# Fitting a minibinder to a basic surface of receptor-transporting protein 2-like

How does a small helical protein grip a surface crowded with lysines and arginines? This site on receptor-transporting protein 2-like, from Percomorphaceae, mixes those flexible, well-hydrated side chains with patches of nonpolar ones. Any charged or polar group buried here gives up water and needs a partner in exchange.

The target sequence is: MAQARWSSIFGSKAAELPEEDTWNLEFDDTIVPKNPAAGWKEYIKKANGRFACTTCRRQWPSNKVMVIFHMKLEDGTGTVKVRRCRQSCNRCSEAAMVIPNIEDPTLNALMDTLIGKIRIKCYNEDQGEGHRRYFQDYEVHNPHEPSNCEGCRLGICNQNQNV

The starting binder, 88 residues long, is: EEDEDEDEDELDELYMKFYYLYEYGSDEDLKKFLDKIPNEKLKKLLKWAKDDYESLLEQDEEYGDEEMIQEERNLYLFIAGYYAERLQ

Predicted complex (target, then binder):
């Protein structure tokens, strides 16, 4: 059922893409990160999610759910392959790896991001910068000591740790 | 001093909410969220972001490509700037 939900949300948002192209999304646990097949583009995103152990029923949140997207547009057909990386319960040493649950708010936002990446990587569109800067970083801009942004060296990490 | 049993779940929820607001929230909502965090937890949030970024730099990050590394760097620099201002 998760694939149908993902495909439905993706399909709704893919309506923003050129009408002459048909886009589909499917799960594919065989795609390999950092090694897309010839002609495929890649986007890897960290997302929020939750896991439930099938052995002891523990649930745990994670802000490091890795989602791998491979995408290709060829002859008017666009395909997105998705791999949701699994985790296992650290309480049960032999627990099975389980698939993350990514809730609708995060999933909708993730699909919006994915559409933007498709525009960039498959349609060569410029999307502008995509990152947020702390616009009150005037003090950091004056190349003073926490210039390495290492205020944490002095306040958090504590000296002889690592930099 | 950082090994607080029950607080780790609360910290994970804090990190998830920060990450969501950073990625998808308005500047106003993100600032309101951050302004309410006590300094001790804000310190841990900064460490969390730093550790994530440095892990991608050091390890042959099975999943971290250049684009993901740049995204984590931007998140880390954002929260570091906020924290530095808070200490003034």
């Amino acid at each position: 059922m998760a694939q149908a939900r993902w495909s439905s949300i993706f399909g709704s948002k893919a309506a923003e893409l050129p009408e002459e192209d048909t886009w589909n999304l499917e799960f594919d646990d065989t795609i390999v990160p950092k090694n897309p097949a010839a002609g495929w583009k890649e986007y890897i995103k960290k997302a929020n999610g939750r896991f439930a152990c099938t052995t002891c029923r523990r649930q745990w949140p994670s802000n490091k759910v890795m989602v791998i997207f491979h995408m290709k547009l060829e002859d008017g057909t666009g395909t997105v392959k998705v791999r949701r990386c699994r985790q296992s319960c650290n309480r049960c040493s032999e627990a099975a790896m389980v698939i993350p649950n990514i809730e609708d708010p995060t999933l909708n936002a993730l699909m919006d991001t994915l559409i933007g990446k498709i525009r960039i990587k498959c349609y060569n569109e410029d999307q502008g910068e995509g990152h947020r800067r702390y616009f009150q970083d005037y003090e950091v801009h004056n190349p003073h000591e926490p210039s390495n942004c290492e205020g944490c060296r002095l306040g958090i990490c504590n000296q002889n740790q690592n930099v | 001093e950082e090994d607080e049993d029950e607080d780790e779940d609360e910290l994970d929820e804090l990190y998830m909410k920060f990450y969501y607001l950073y990625e998808y929230g308005s500047d106003e909502d993100l600032k309101k969220f951050l302004d309410k965090i006590p300094n001790e937890k804000l310190k841990k949030l900064l460490k969390w972001a730093k550790d994530d970024y440095e892990s991608l730099l050091e390890q042959d990050e099975e999943y971290g490509d250049e684009e993901m590394i740049q995204e984590e760097r931007n998140l880390y620099l954002f929260i570091a700037g906020y924290y530095a201002e808070r200490l003034q």

All structures here are computer models, and every effect on binding is predicted from them rather than measured.

Each design alters the current lead, the best binder so far. Its substitutions are carried forward only if it becomes the new lead.

## The loop before helix 4 and the first three helices

Design 1 changes Y to L at position 63, and predicted binding is essentially unaffected. The tyrosine sits in a binder loop and rests against target P33, M66, I68 and C85. Leucine only grazes target K34 and I44 in a shifted pose, so the aromatic packing seems less important than it looks.

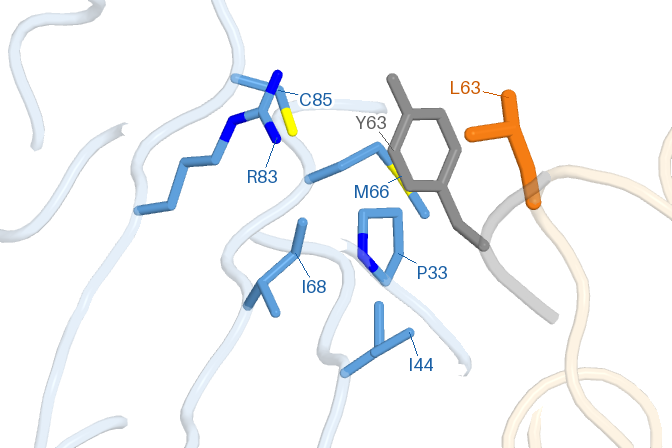
Y to L at position 63, with the old side chain gray, the new one orange, and target residues including P33, M66, I68 and C85 blue. In every panel, a dashed line is a polar contact in that particular model; the text counts only contacts that most of the models share.

Design 2 substitutes Y to D at position 19, and the predicted effect is unfavorable. This helix 1 tyrosine lies against target K46 and hydrogen bonds to its backbone. The aspartate variant cannot be placed reliably, so blaming the loss of those contacts is only a guess.

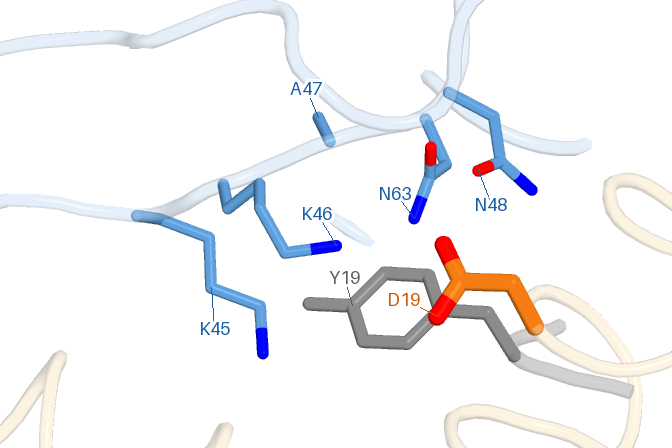
Y to D at position 19, with target K45, K46 and N48.

Introduced into the current lead, D to N at position 27 gives design 3 no net change in predicted binding. On helix 2, a salt bridge to target R132 becomes a hydrogen bond, which may be an adequate replacement. Binder W48 also loses its hydrogen bond to target N63, at no apparent cost.

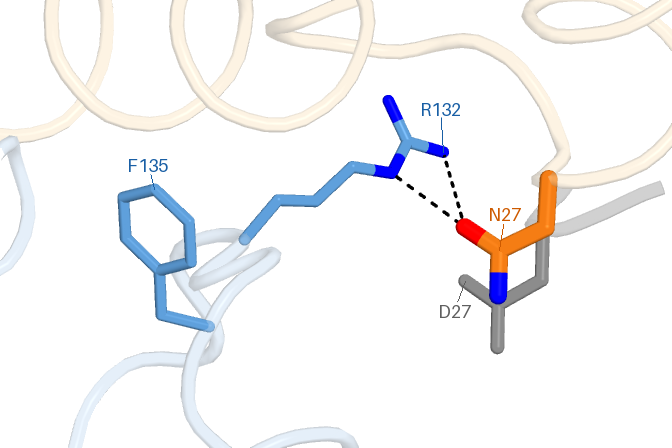
D to N at position 27, with target R132 and F135.

With E to D at position 54, in design 4, computed binding stays about the same. The pose moves, but neither acid keeps a contact with the target from this helix 3 position, which probably explains the tolerance.

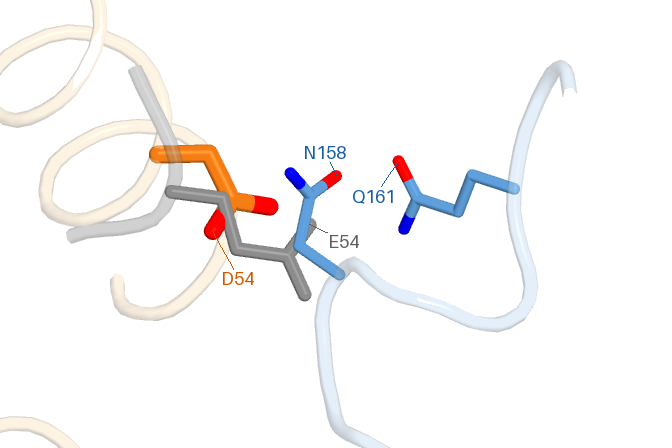
E to D at position 54, with the old binder overlaid on the new pose beside target N158 and Q161.

## Helices 1 and 4 and the adjoining loop

Design 5 combines Y to L at position 20, Y to T at position 24 and E to R at position 85. The predicted effect is favorable, and it becomes the current lead. On helix 1, leucine keeps the tyrosine's contact with target P105 but not T106, while threonine still meets target A109. On helix 4, arginine retains a hydrogen bond to target Y134, but its packing moves from that residue to F135. Smaller side chains may let helix 1 settle differently, though the pose shifts and no substitution can be credited alone.

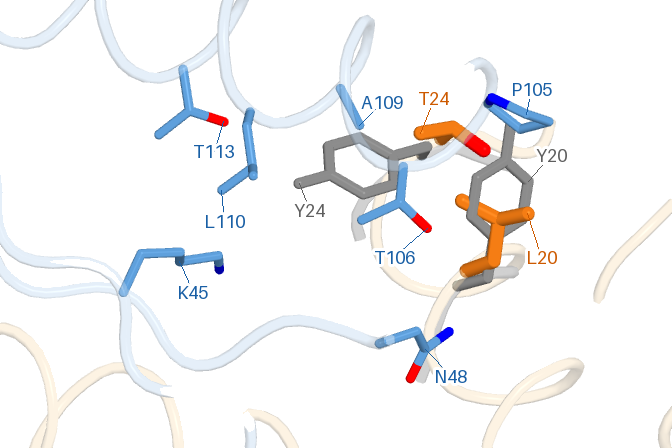
Y to L at position 20 and Y to T at position 24, with target P105, T106 and A109.

Introduced into this lead, L to I at position 77 produces no net predicted change in design 6. The pose shifts, but neither isomer engages the target steadily from helix 4, so branching seems to matter little.

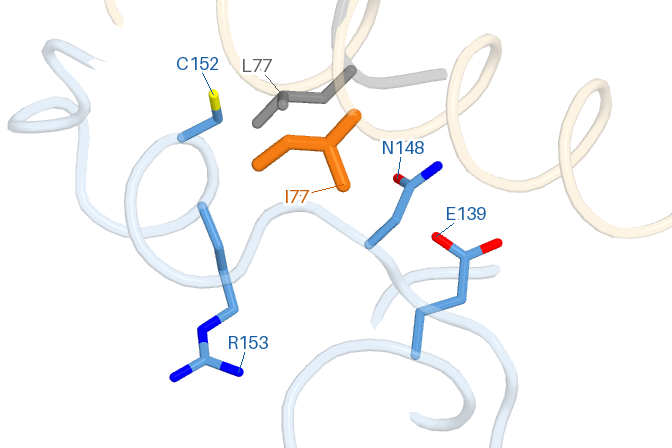
L to I at position 77, with target E139, N148, C152 and R153.

Design 7 repeats Y to L at position 63 in the newer lead, and modelled binding is again unaffected. The binder moves, and of the tyrosine's partners leucine keeps only target M66. The loop appears able to manage without the ring.

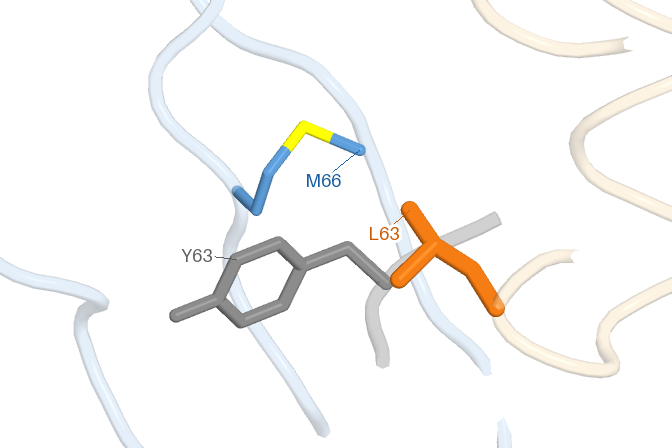
Y to L at position 63, with the old binder overlaid on the new pose beside target M66.

For design 8, L to Q at position 20, the predicted effect is unfavorable. Leucine on helix 1 sits against target P105, whereas glutamine merely brushes P105 and N48. The salt bridge from binder E13 to target R50 also goes, as does the bond from binder W48 to target N63. Since tyrosine and leucine both pack here, the proline ring probably prefers a hydrophobic neighbor to an amide.

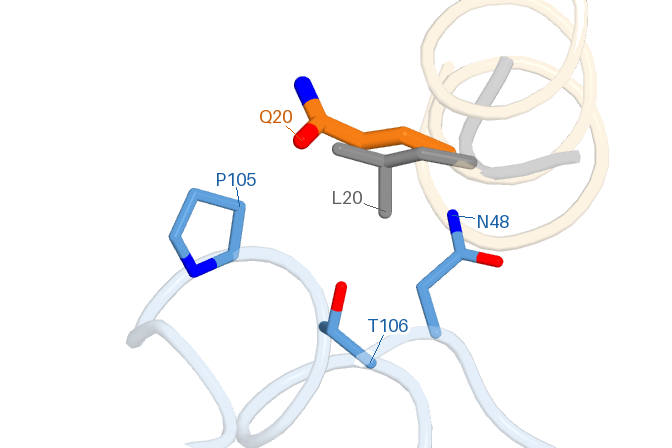
L to Q at position 20, with target N48, P105 and T106.

In design 9, E to D at position 72, N to V at position 74 and G to A at position 81 together produce a predicted loss in binding. All lie on helix 4. The shorter acid keeps its salt bridge to target K46 but no longer packs against it. Valine drops a faint contact with target H131, and alanine meets target Y138 where glycine skimmed F135. In the shifted pose, binder F78 leaves target Y134, while binder S55 gains a hydrogen bond to target K64. Lost packing may outweigh the gains, but the causes cannot be separated.

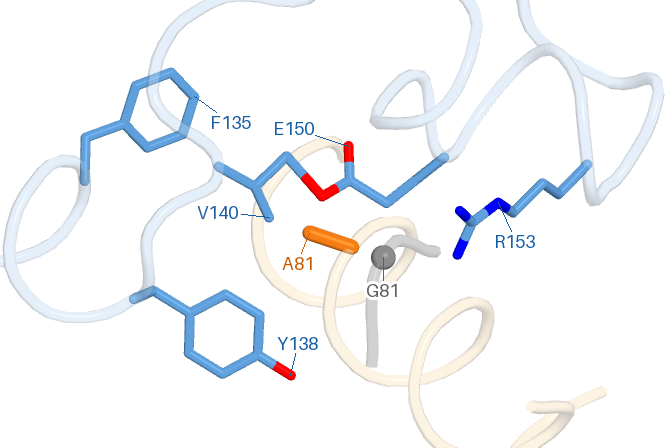
G to A at position 81, with target F135, Y138 and V140.

With E to Q at position 23, E to Q at position 62 and E to L at position 67, in design 10, predicted binding suffers severely. In the lead, binder E23 on helix 1 pairs with target K45. Binder E67 on helix 4 pairs with target K117 and K121 and leans on Y43, while the binder's loop residue E62 hardly reaches the target. The variant has no trustworthy pose, but removing acids that face lysines is a plausible cause.

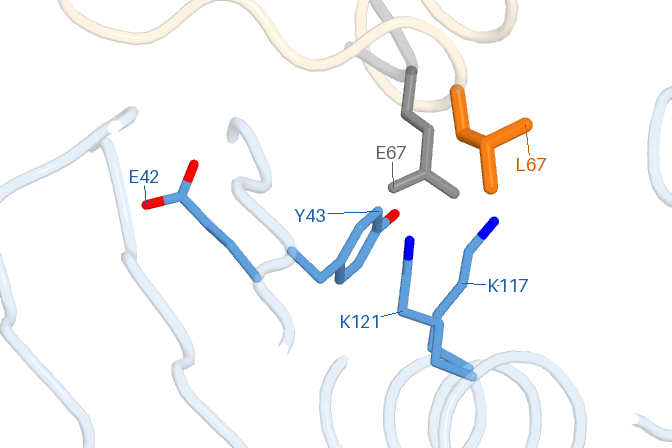
E to L at position 67, with the variant overlaid on the earlier pose beside target Y43, K117 and K121.

## Around the target's R132 loop

Design 11 makes L to M at position 30, L to K at position 77 and Y to Q at position 82, with an unfavorable predicted effect. Methionine on helix 2 loses leucine's packing against target R132. On helix 4, lysine only just reaches target I156, and glutamine gives up a light touch on target F135. As the pose shifts, binder E71 also loses its hydrogen bond to target Y43. Lost packing and added positive charge could both contribute.

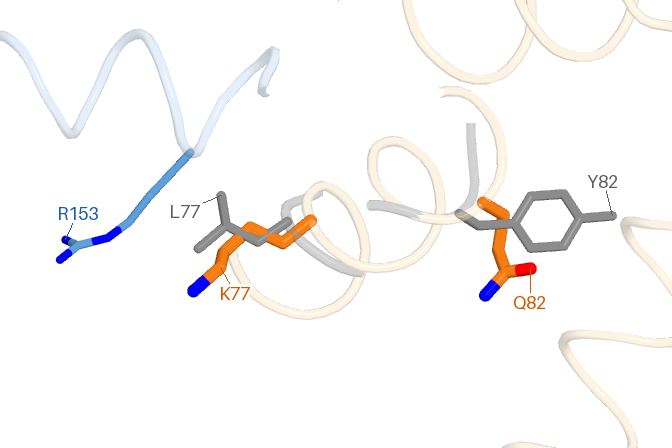
L to K at position 77 and Y to Q at position 82, with the old binder overlaid on the new pose beside target R153.

Introduced alone, Y to F at position 22 produces a predicted loss in design 12. The helix 1 tyrosine lies against target R132 and hydrogen bonds to it through the binder backbone. Phenylalanine holds no lasting contact. The missing hydroxyl may help seat the ring, although the contacts do not show how.

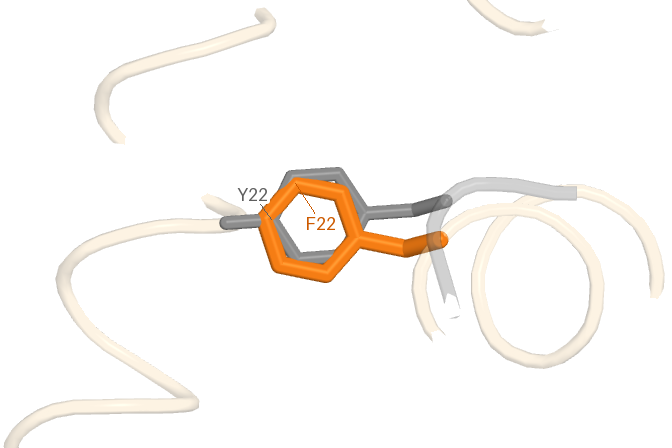
Y to F at position 22, with the old binder overlaid on the new pose and no target residue near enough to draw.

With D to E at position 5, G to A at position 64 and L to E at position 77, predicted binding improves, and design 13 becomes the current lead. Binder E5 on helix 1 now grazes target R91, and A64 in the binder loop preserves the backbone hydrogen bond to target K34. Binder E77 forms a salt bridge with target R132, where leucine had no steady partner. The pose shifts, bringing binder D27 and L34 against target F135 but parting binder E71 from target K117. The new charge pair is an attractive explanation, though no design isolates it.

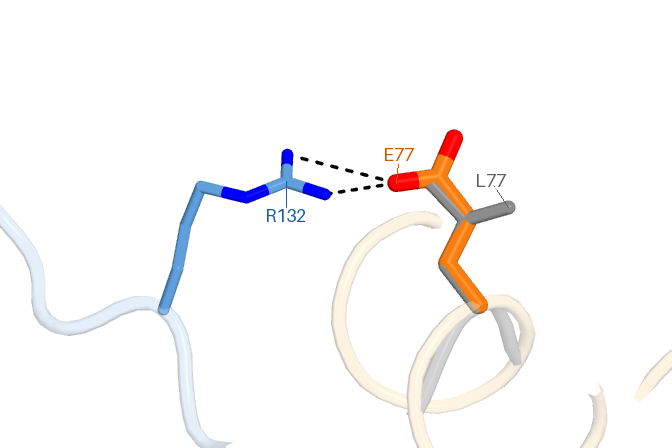
L to E at position 77, with the old binder overlaid on the new pose beside target R132.

## The target's K46 strand and other contacts of helices 3 and 4

Design 14 changes Y to S at position 19. The predicted effect is favorable, and it becomes the current lead. Serine trades tyrosine's contacts with target K45 and K46 for a hydrogen bond to N48. As the pose shifts, binder D9 and D12 on helix 1 gain contacts along target P61 to N63, while some packing on target R133 and F135 is lost. Aspartate fared worse here in an earlier lead, so small size alone seems insufficient, and a neutral hydroxyl may suit the spot better than a charge.

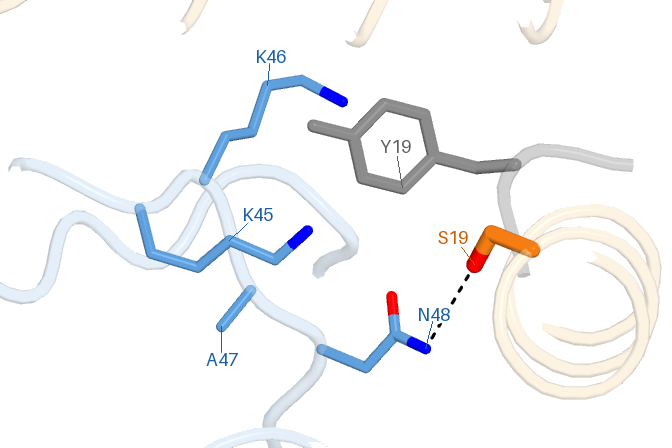
Y to S at position 19, with target K45, K46, A47 and N48.

Introduced into this lead, D to E at position 52 gives design 15 no net predicted change. Either acid on helix 3 pairs with target K46 and K64. Glutamate exchanges a hydrogen bond to target N63 for packing on K64, suggesting that charge matters more than length here.

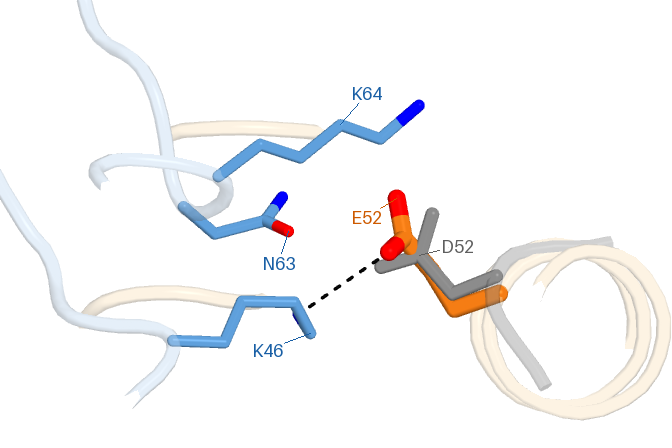
D to E at position 52, with target K46, N63 and K64.

With L to V at position 30, K to R at position 50 and Y to L at position 63, in design 16, computed binding is about the same. Valine on helix 2, like leucine, only brushes target R133. Arginine on helix 3 swaps packing on target C157 for a hydrogen bond to the backbone of I156, and the loop leucine retains target P33 and M66. Gains and losses in the shifted pose may cancel.

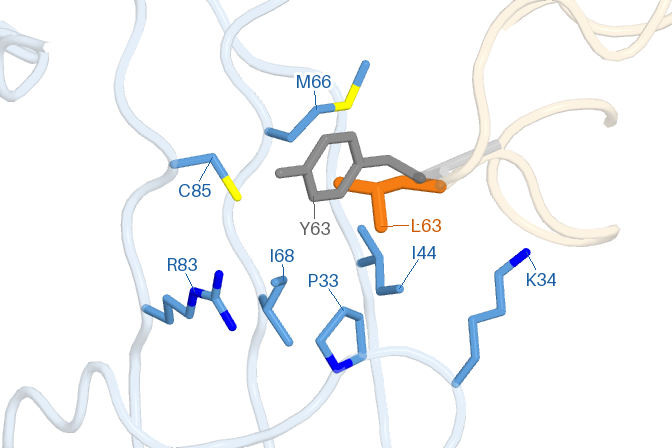
Y to L at position 63, with target P33, M66, I68 and C85.

Design 17 combines K to L at position 50, D to E at position 52 and F to D at position 78, and the predicted effect is unfavorable. Leucine loses the contact with target C157, and glutamate pairs with target K64 but not K46. On helix 4, aspartate replaces aromatic packing on target R133 and F135 with a salt bridge to R133 and contacts with Y134. The pose shifts, and binder D9 and D12 lose packing around target P61. The position 52 substitution was neutral alone, so suspicion falls on the other two or on the combination.

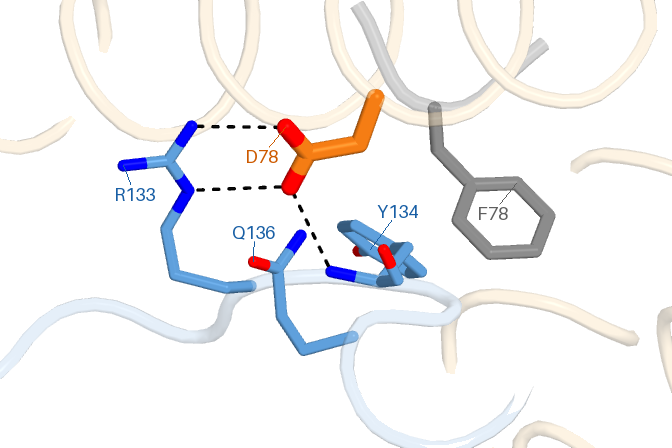
F to D at position 78, with the old binder overlaid on the new pose beside target R133, Y134 and Q136.

## The interface as a whole

The best binder overall is design 14, which also carries the substitutions of designs 5 and 13. It is predicted to bind far better than the start, and its interface is modelled with confidence.

Its sequence is: EEDEEEDEDELDELYMKFSLLYETGSDEDLKKFLDKIPNEKLKKLLKWAKDDYESLLEQDEEYADEEMIQEERNLYEFIAGYYARRLQ

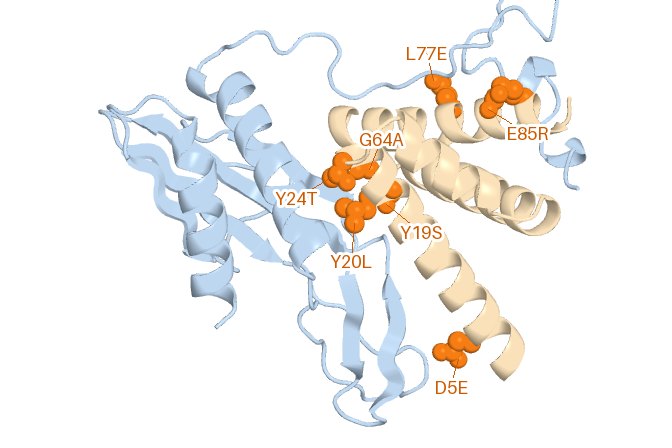
The final complex, with the target pale blue, the binder pale orange, and side chains that differ from the start as orange spheres.

The predictions favor acids facing the target's basic residues. Binder E23 and E71 meet target K45, binder D52 and E72 meet target K46, and binder E67 meets target K117 and K121. Binder E5, E13 and D27 pair with arginines, although an amide is tolerated at 27 in the starting binder. Glutamate at 77 arrives in a favorable combination, but its salt bridge does not persist in the final model.

Among these charges, the models favor hydrophobic packing from binder M16, L20, M68 and F78, though M16 and M68 are never varied. They also prefer serine at 19 and tyrosine at 22, while positions 52 and 54 accept either acid and 63 accepts leucine. They argue against aspartate at 19, glutamine at 20, phenylalanine at 22 and, most strongly, removing the acids at 23, 62 and 67 together.